# Side-chain changes in a minibinder directed at a Martelella DUF2147 protein

The target was a DUF2147 domain-containing protein from Martelella.

Target sequence: MKFLAAAFALITTAGSGQAETANEAMAGTWARDDGKAHVEVKPCDGGLCATNIWVRPGTARERVGDMLVMDVAPVDDEKYAGSAHDVRRKLNYHIDVSISASDDSMTTRGCLLGRIICKTAGWQRIN

Starting minibinder sequence: MSEKEDEEILEAFKESLKKLKREFKEGKLNIKEAIQKLIKIRKEYKKDLDNDELKEAFDDMFEEFAIELVKEIEKEIEKQ

Computed backbone of the complex, before any changes:
Amino acid sequence: MKFLAAAFALITTAGSGQAETANEAMAGTWARDDGKAHVEVKPCDGGLCATNIWVRPGTARERVGDMLVMDVAPVDDEKYAGSAHDVRRKLNYHIDVSISASDDSMTTRGCLLGRIICKTAGWQRIN
Amino acid sequence: MSEKEDEEILEAFKESLKKLKREFKEGKLNIKEAIQKLIKIRKEYKKDLDNDELKEAFDDMFEEFAIELVKEIEKEIEKQ
């Protein structure tokens, strides 16, 4: 009498799959197209954390170690949306992310006051 | 346009932001009016800049001010 099938049923949840999907797409190291910052994206206690690992000397208002805690979910193929918390500034953004896996590129759009005041950035994957 | 003219535009933009913040804090603008005016000021001054480095300084100033305004708006909401 083997009830091994019951042990397999405990492994999967829909929430785990979605978190891994965003992690698979966004995890790694990215260079911002303006040449001023590199970020590392990896799982953390709030979802995905994007941490500045390099900032070009003379760049105002950014520091190595600055972190966004992202809580994003798939909204379409290669598209994610949700919120991001800027740890040092204590601000919450709405964030939209578009990834092109074929181009190893990402576009992020962060908005304050809902979607009224927005900033868009392009990123190229380093690794 | 010359770099000197772009710098003059950037200074005028900074002064317009200071005025907006003052008007909001003095109660001359409600929250909606302050946001609408901020968006209008950004559009008006950015269109005249030609220098890419000064466009970047412009965007940095705008972002910093937008954060400050959000925090002032949050204070006003909490007061009500």

All structures and binding outcomes described here came from computation rather than experiment.

## The binder's third helix

Trial 1 made the changes D60R, V70I and K71Q in the binder's third helix. The starting design could not be placed reliably on the target, so the original residues had no assignable contacts. The combination was predicted to reduce affinity and was discarded. The variant could not be placed either, leaving no structural explanation.

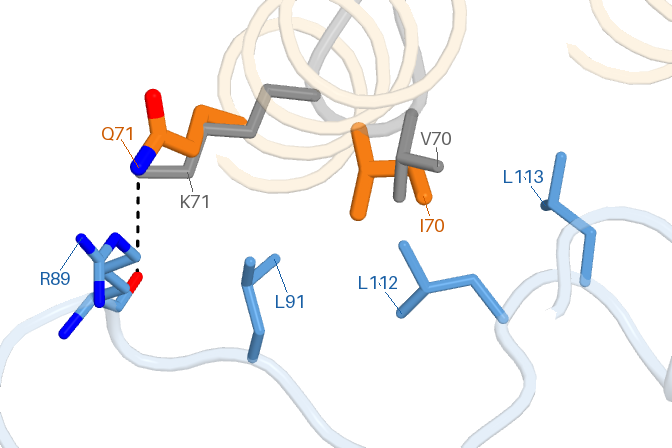
V70I and K71Q with target R89, L91, L112 and L113, showing old side chains in gray, new ones in orange and target residues in blue. In every panel, a dashed line is a polar contact in that particular model; some don't hold up in repeat predictions, and the text doesn't count them.

Trial 2 combined S16D in the first helix with I67E in the third, again with no earlier contacts to consult. The variant was predicted to bind more strongly than the starting design and became the best design so far. It adopted a defined position, in which binder E67 formed salt bridges with target loop residues R61 and R89 and rested against L91 on a target strand. Binder D16 made no lasting contact. Placing a carboxylate near positively charged arginines was the likelier source of the gain, although the changes were not tested separately.

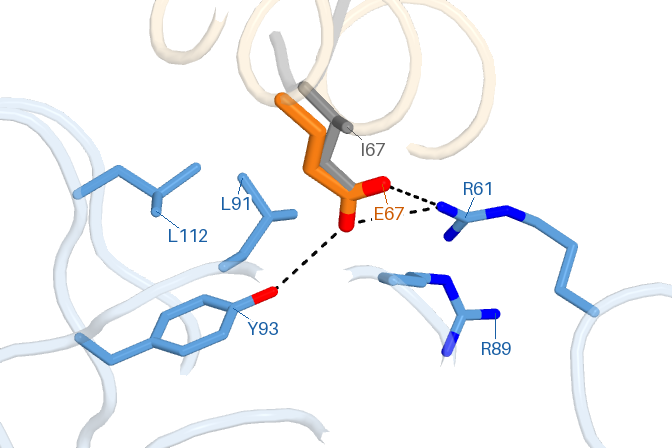
I67E with target R61, R89, L91, Y93 and L112.

Trial 3 introduced E63Q and E67Q. Binder E63, a helical turn from E67, had paired with target R61 and K119 and lain against the lysine, while E67 had engaged R61, R89 and L91. This variant was a weaker predicted binder than the best design so far. It lacked a reliable placement, and because glutamine keeps the approximate shape of glutamate without its charge, the result suggested that negative charge mattered at one or both positions.

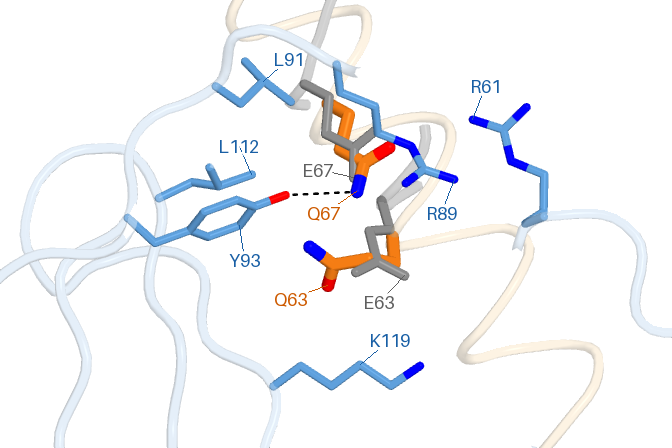
E63Q and E67Q with target R61, R89, L91, Y93, L112 and K119.

Trial 4 paired L38I with E67T. Binder L38, in the second helix, had only grazed target I117, whereas E67 had bridged the arginines. The binder bearing these changes was expected to hold the target far less well than the best design so far. No dependable complex emerged, plausibly because threonine is short and uncharged.

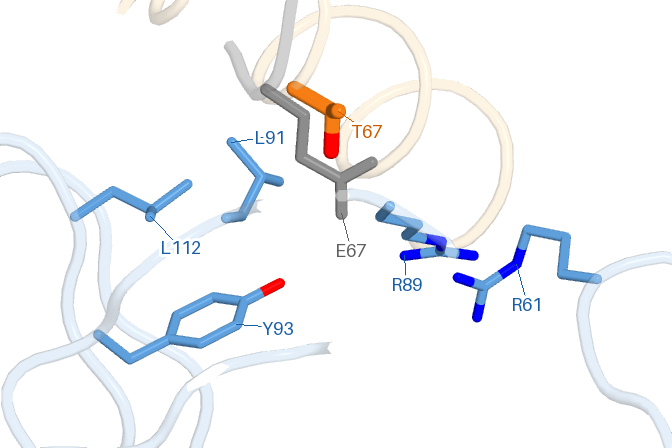
E67T with target R61, R89, L91, Y93 and L112.

Trial 5 tested L38H and E67F, replacing the same residues beside target I117 and the arginines. Predicted binding suffered greatly, and the binder's position was unresolved. An aromatic ring might pack against target L91 but cannot form salt bridges, and the more polar histidine may also have disturbed the binder's own packing.

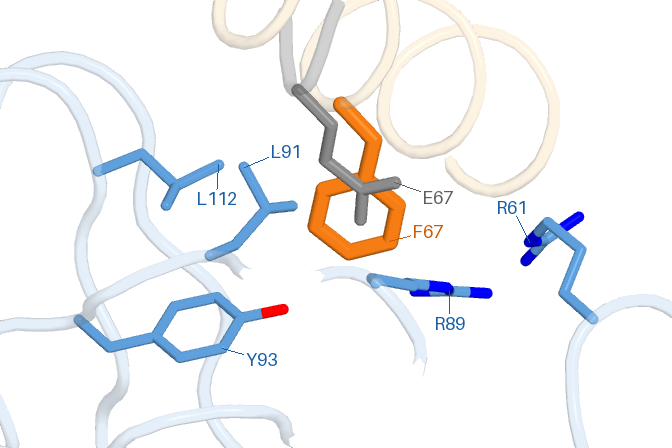
E67F with target R61, R89, L91, Y93 and L112.

Trial 6 made F62R and E67D in the third helix, where F62 had leaned on target I117 and E67 had reached R61, R89 and L91. The prediction classed the pair as affinity-reducing. No trustworthy arrangement was found. Aspartate preserved the charge but may have lacked the reach, and the new arginine may have been unwelcome beside a hydrophobic residue on an already basic surface.

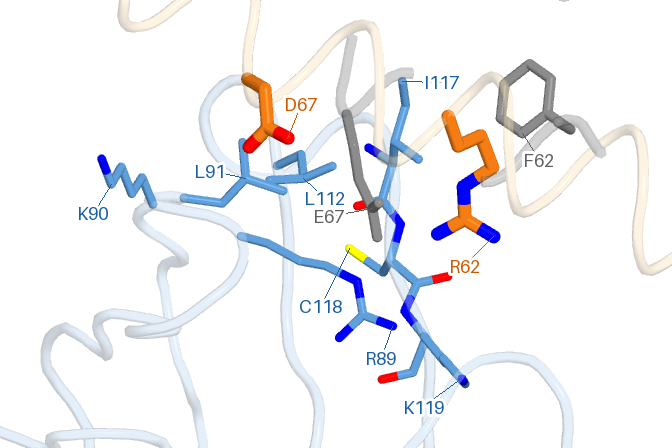
E67D and F62R, overlaid on the earlier design's pose, with target R89, K90, L91, L112, I117, C118 and K119.

Trial 7 combined I41L, F62Y and E63D. Binder I41, in the second helix, had no persistent target contact, F62 had packed against target I117, and E63 had paired with R61 and K119. When assessed against the target, the variant was predicted to bind more strongly than the best design so far, and all three changes were carried forward. L41 remained uninvolved, Y62 only brushed I117, and D63 kept the packing and salt bridge with K119 but not the link to R61. Binder D60 now lay against target R61, while binder I39 and V70 lost their packing on target I116 and L91, respectively. These mixed shifts did not readily explain the gain.

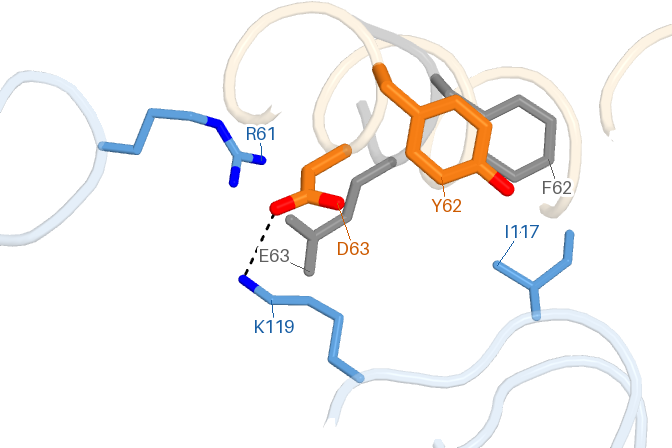
E63D and F62Y with target R61, I117 and K119.

Trial 8 introduced L38V and E67K, with L38 still skimming target I117 and E67 still engaging R61, R89 and L91. The result was a far weaker predicted binder than the best design so far. It had no settled position, consistent with repulsion between the new lysine and the target arginines, though the smaller valine may have contributed.

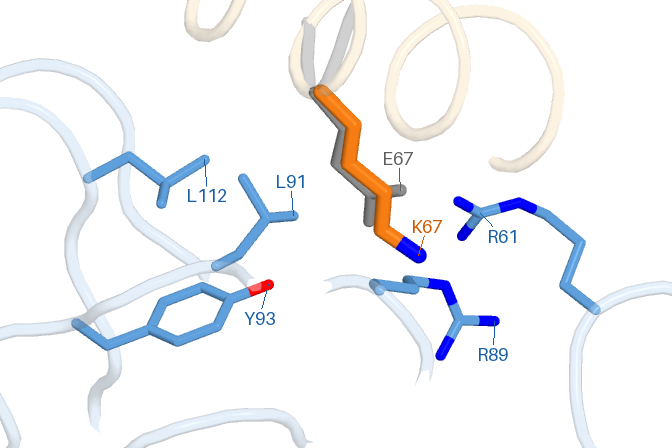
E67K, overlaid on the earlier design's pose, with target R61, R89, L91, Y93 and L112.

Trial 9 made E56W and E67L. Binder E56, early in the third helix, had formed a salt bridge with target K36, as E67 had with the arginines. The binder carrying both was modelled as adhering far worse than the best design so far. It could not be located with confidence, probably because neither hydrophobic side chain could replace the lost charge pairing.

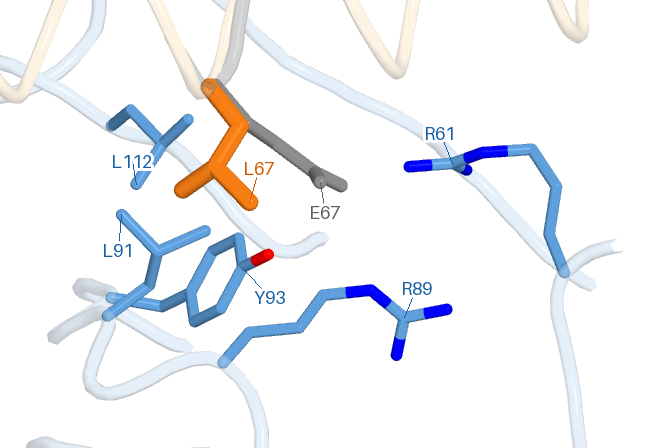
E67L, overlaid on the earlier design's pose, with target R61, R89, L91, Y93 and L112.

Trial 10 combined E56Y, E64D and E67M, altering the same salt-bridging glutamates along with E64, which had lightly touched target R61. Computed binding deteriorated sharply, again without a reliable complex. Methionine is long and flexible, so reach without charge appeared insufficient at position 67. Every replacement of E67 had fared worse, although each came with other changes.

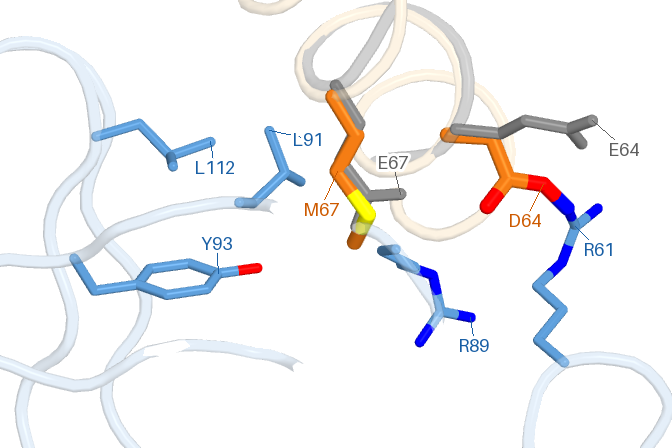
E67M and E64D with target R61, R89, L91, Y93 and L112.

## Around target I116 and I117

Trial 11 paired K21R in the first helix with I39F in the second. Binder K21 had no regular target contact, and I39 only just reached target I116. The pair was predicted to be strongly affinity-enhancing and was retained. R21 did not engage the target, but F39 packed against the strand residues I116 and I117. Binder I35 also moved its packing from target L113 to I116, and binder E56 gained a salt bridge with target R56. The larger ring probably covered this hydrophobic patch more fully, though its effect was not isolated.

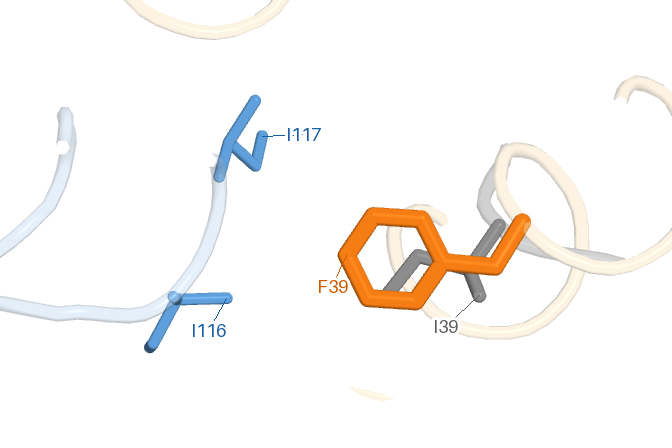
I39F with target I116 and I117.

Trial 12 introduced E23D in the first helix and L54V and A66T in the third. Of the original residues, only A66 had a target contact, a faint one with I117. The variant was computed to bind more strongly than the best design so far, and all three changes were kept. T66 packed against I117, while D23 and V54 stayed out of the interface. The salt bridge from binder E56 to target R56 disappeared, as did the packing of D63 on target K119, although that ion pair survived. The branched threonine may have filled space left by alanine, but the gain belonged to the set.

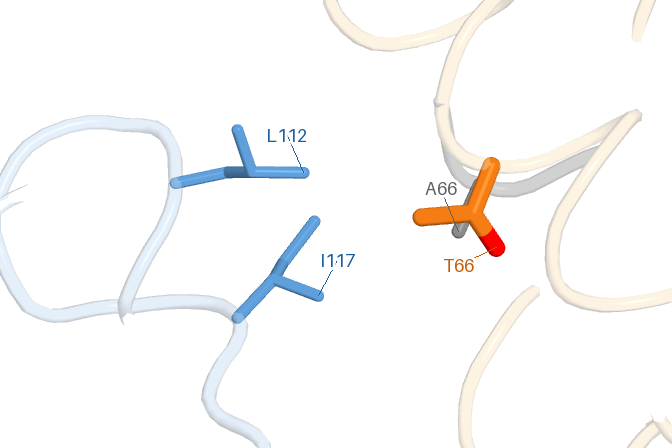
A66T with target L112 and I117.

## The periphery and the surface near target K119

Trial 13 made K14E in the first helix and D48Q in the second, where neither original residue had consistently met the target. This variant was a far weaker predicted binder than the best design so far. Its placement became uncertain, a loss that the contacts did not explain.

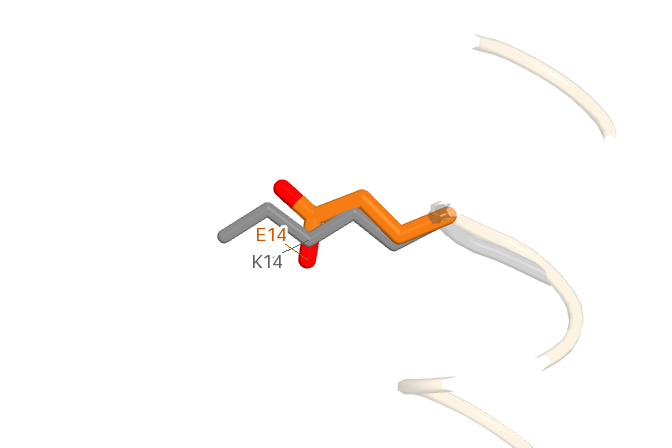
K14E, overlaid on the earlier design's pose, with no target residue near enough to draw.

Trial 14 combined I9L, K46E and D59E, in the first, second and third helices respectively, all at positions without stable target contacts. The binder bearing them was expected to hold the target about as well as the best design so far, and they were not adopted. Only E59 reached the target, grazing K119, apparently too lightly to matter.

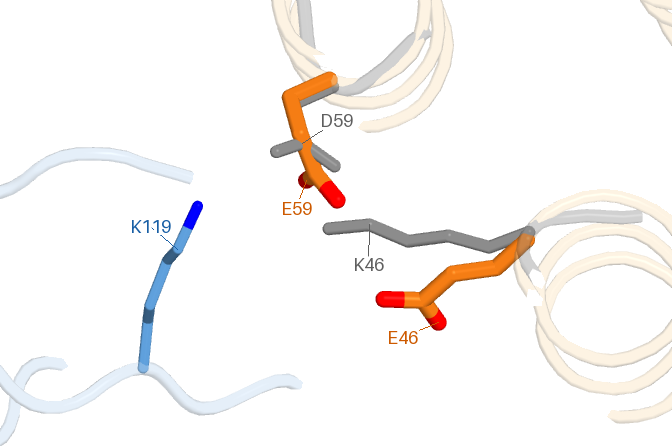
D59E and K46E with target K119.

Trial 15 tested K14E again, now with K40R in the second helix and E78A in the third. None of the replaced residues had maintained a target contact. Predicted binding was essentially unaffected, and the changes were left behind. The new residues likewise stayed clear of the target. Tolerance of K14E here cast suspicion on D48Q, or on that particular pairing, in trial 13.

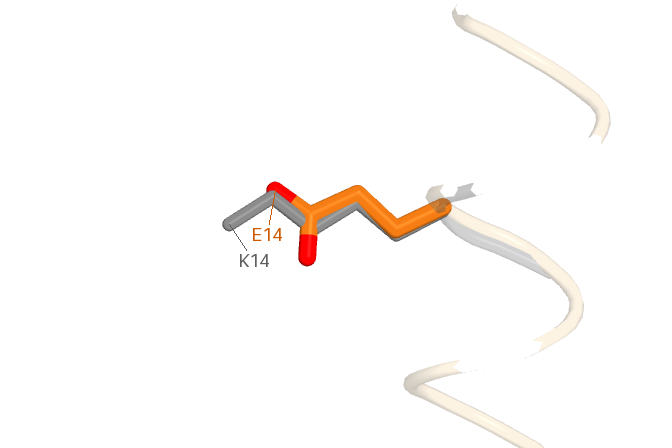
K14E, with no target residue close enough to show.

Trial 16 introduced D63F and E74D in the third helix. Binder D63 had formed a salt bridge with target K119, and E74 had brushed target L113. The pair was classed as affinity-reducing in the prediction and was rejected. The binder shifted on the target, with F63 packing against Y93, G110, L112, I117, C118 and K119, and D74 making no lasting contact. Binder D60 traded its packing on target R61 for a salt bridge with K119, and binder Y62 and E64 settled against I117 and R61, respectively. However, binder I35 lost its packing on target I116, and E56 its salt bridge with K36. The ring's broad contact evidently did not secure a gain, perhaps because accommodating it displaced better interactions elsewhere.

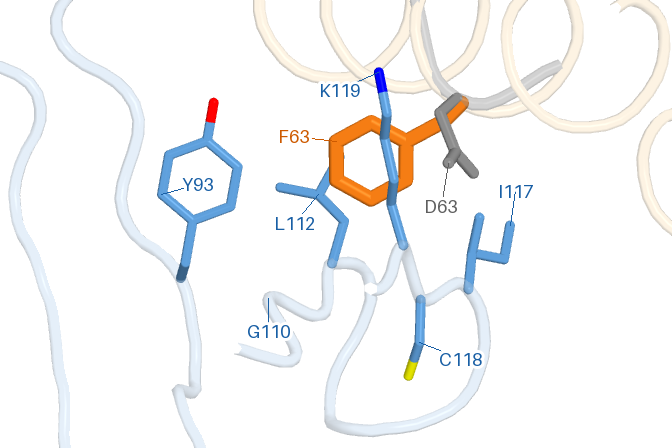
D63F, with the old binder overlaid on the new pose, beside target Y93, G110, L112, I117, C118 and K119.

Trial 17 combined I9L and E78A with D50S in a binder loop, all at sites with no sustained target contact. The variant was predicted to bind about as strongly as the best design so far and was not kept. The new residues remained outside the interface, and added packing between binder D63 and target R61 brought no evident benefit.

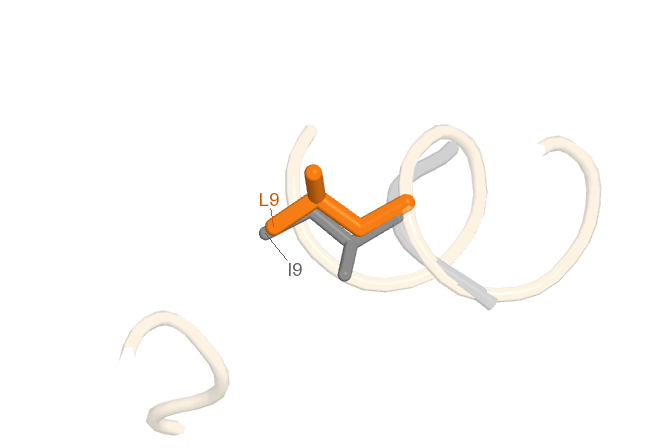
I9L, with no target residue within drawing range.

Trial 18 paired K40R with M61I in the third helix, neither original residue having engaged the target steadily. The variant was a roughly equally effective predicted binder, so the best design so far stood. R40 and I61 found no target partners. Binder E56 gained packing on target K36 and a salt bridge with target R56, suggesting that further contacts with these loop residues added little.

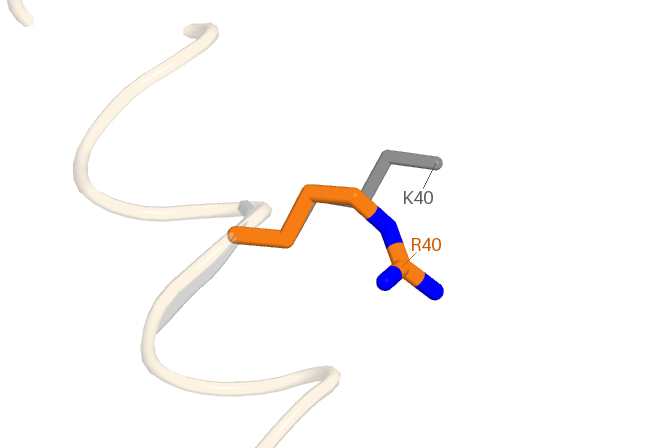
K40R, with no target residue near enough to appear.

Trial 19 made I9L in the first helix and A57K in the third, replacing residues without persistent target contacts. Modelled binding was about the same, and the changes were not retained. Neither new side chain engaged the target, which probably accounted for the neutral result.

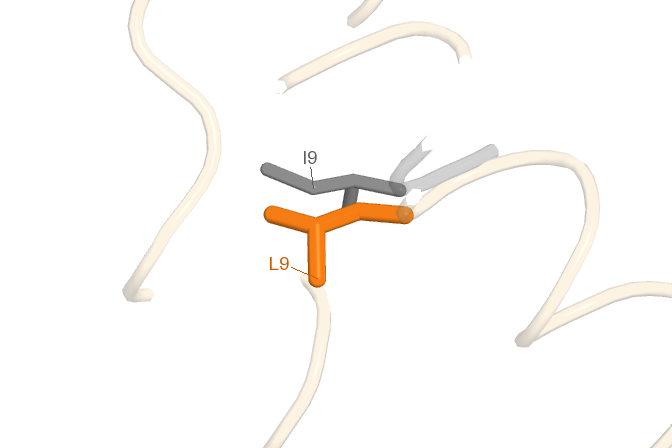
I9L, with no target residue close enough to draw.

## The interface as a whole

The best design overall came from trial 12 and carried S16D, K21R, E23D, I39F, I41L, L54V, F62Y, E63D, A66T and I67E. Its interface was modelled with confidence, and it was predicted to bind far better than the starting design.

Final sequence: MSEKEDEEILEAFKEDLKKLRRDFKEGKLNIKEAIQKLFKLRKEYKKDLDNDEVKEAFDDMYDEFTEELVKEIEKEIEKQ

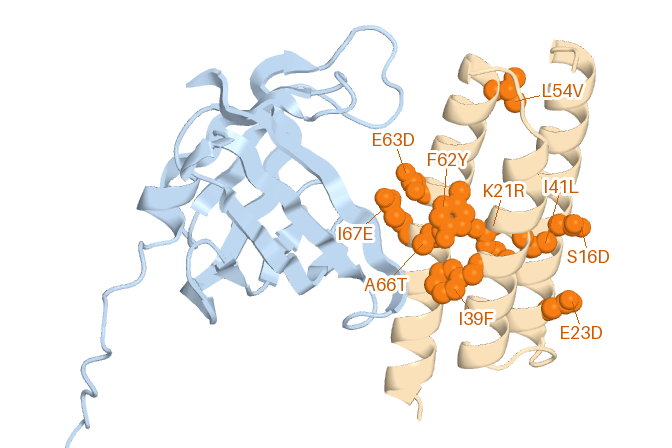
The final complex, with the target in pale blue, the binder in pale orange and side chains that differ from the start as orange spheres.

The predictions favored acidic side chains along the binder's third helix, facing the target's basic residues. The best-supported was glutamate at position 67, which paired with target R61 and R89 and lay against L91. Binder D63 paired with target K119 and E56 with K36, while D60 packed against R61. Binder K71 added a hydrogen bond to the backbone of target R89 and packing on L91.

Beside these charges, the predictions favored close coverage of the target's hydrophobic residues. An aromatic residue at binder position 39 and a small branched one at 66 met target I117, although both arrived alongside other changes. Aliphatic residues completed the surface, with binder I35 on target I116, V70 on L112 and L113, and I73 on L113.

The predictions disfavored variants that neutralized, reversed or shortened the acidic side chain at position 67, as well as the one with a bulky ring at 63, despite its new contacts. Changes confined to positions outside the interface were mostly neutral, but K14E together with D48Q was a combination to avoid.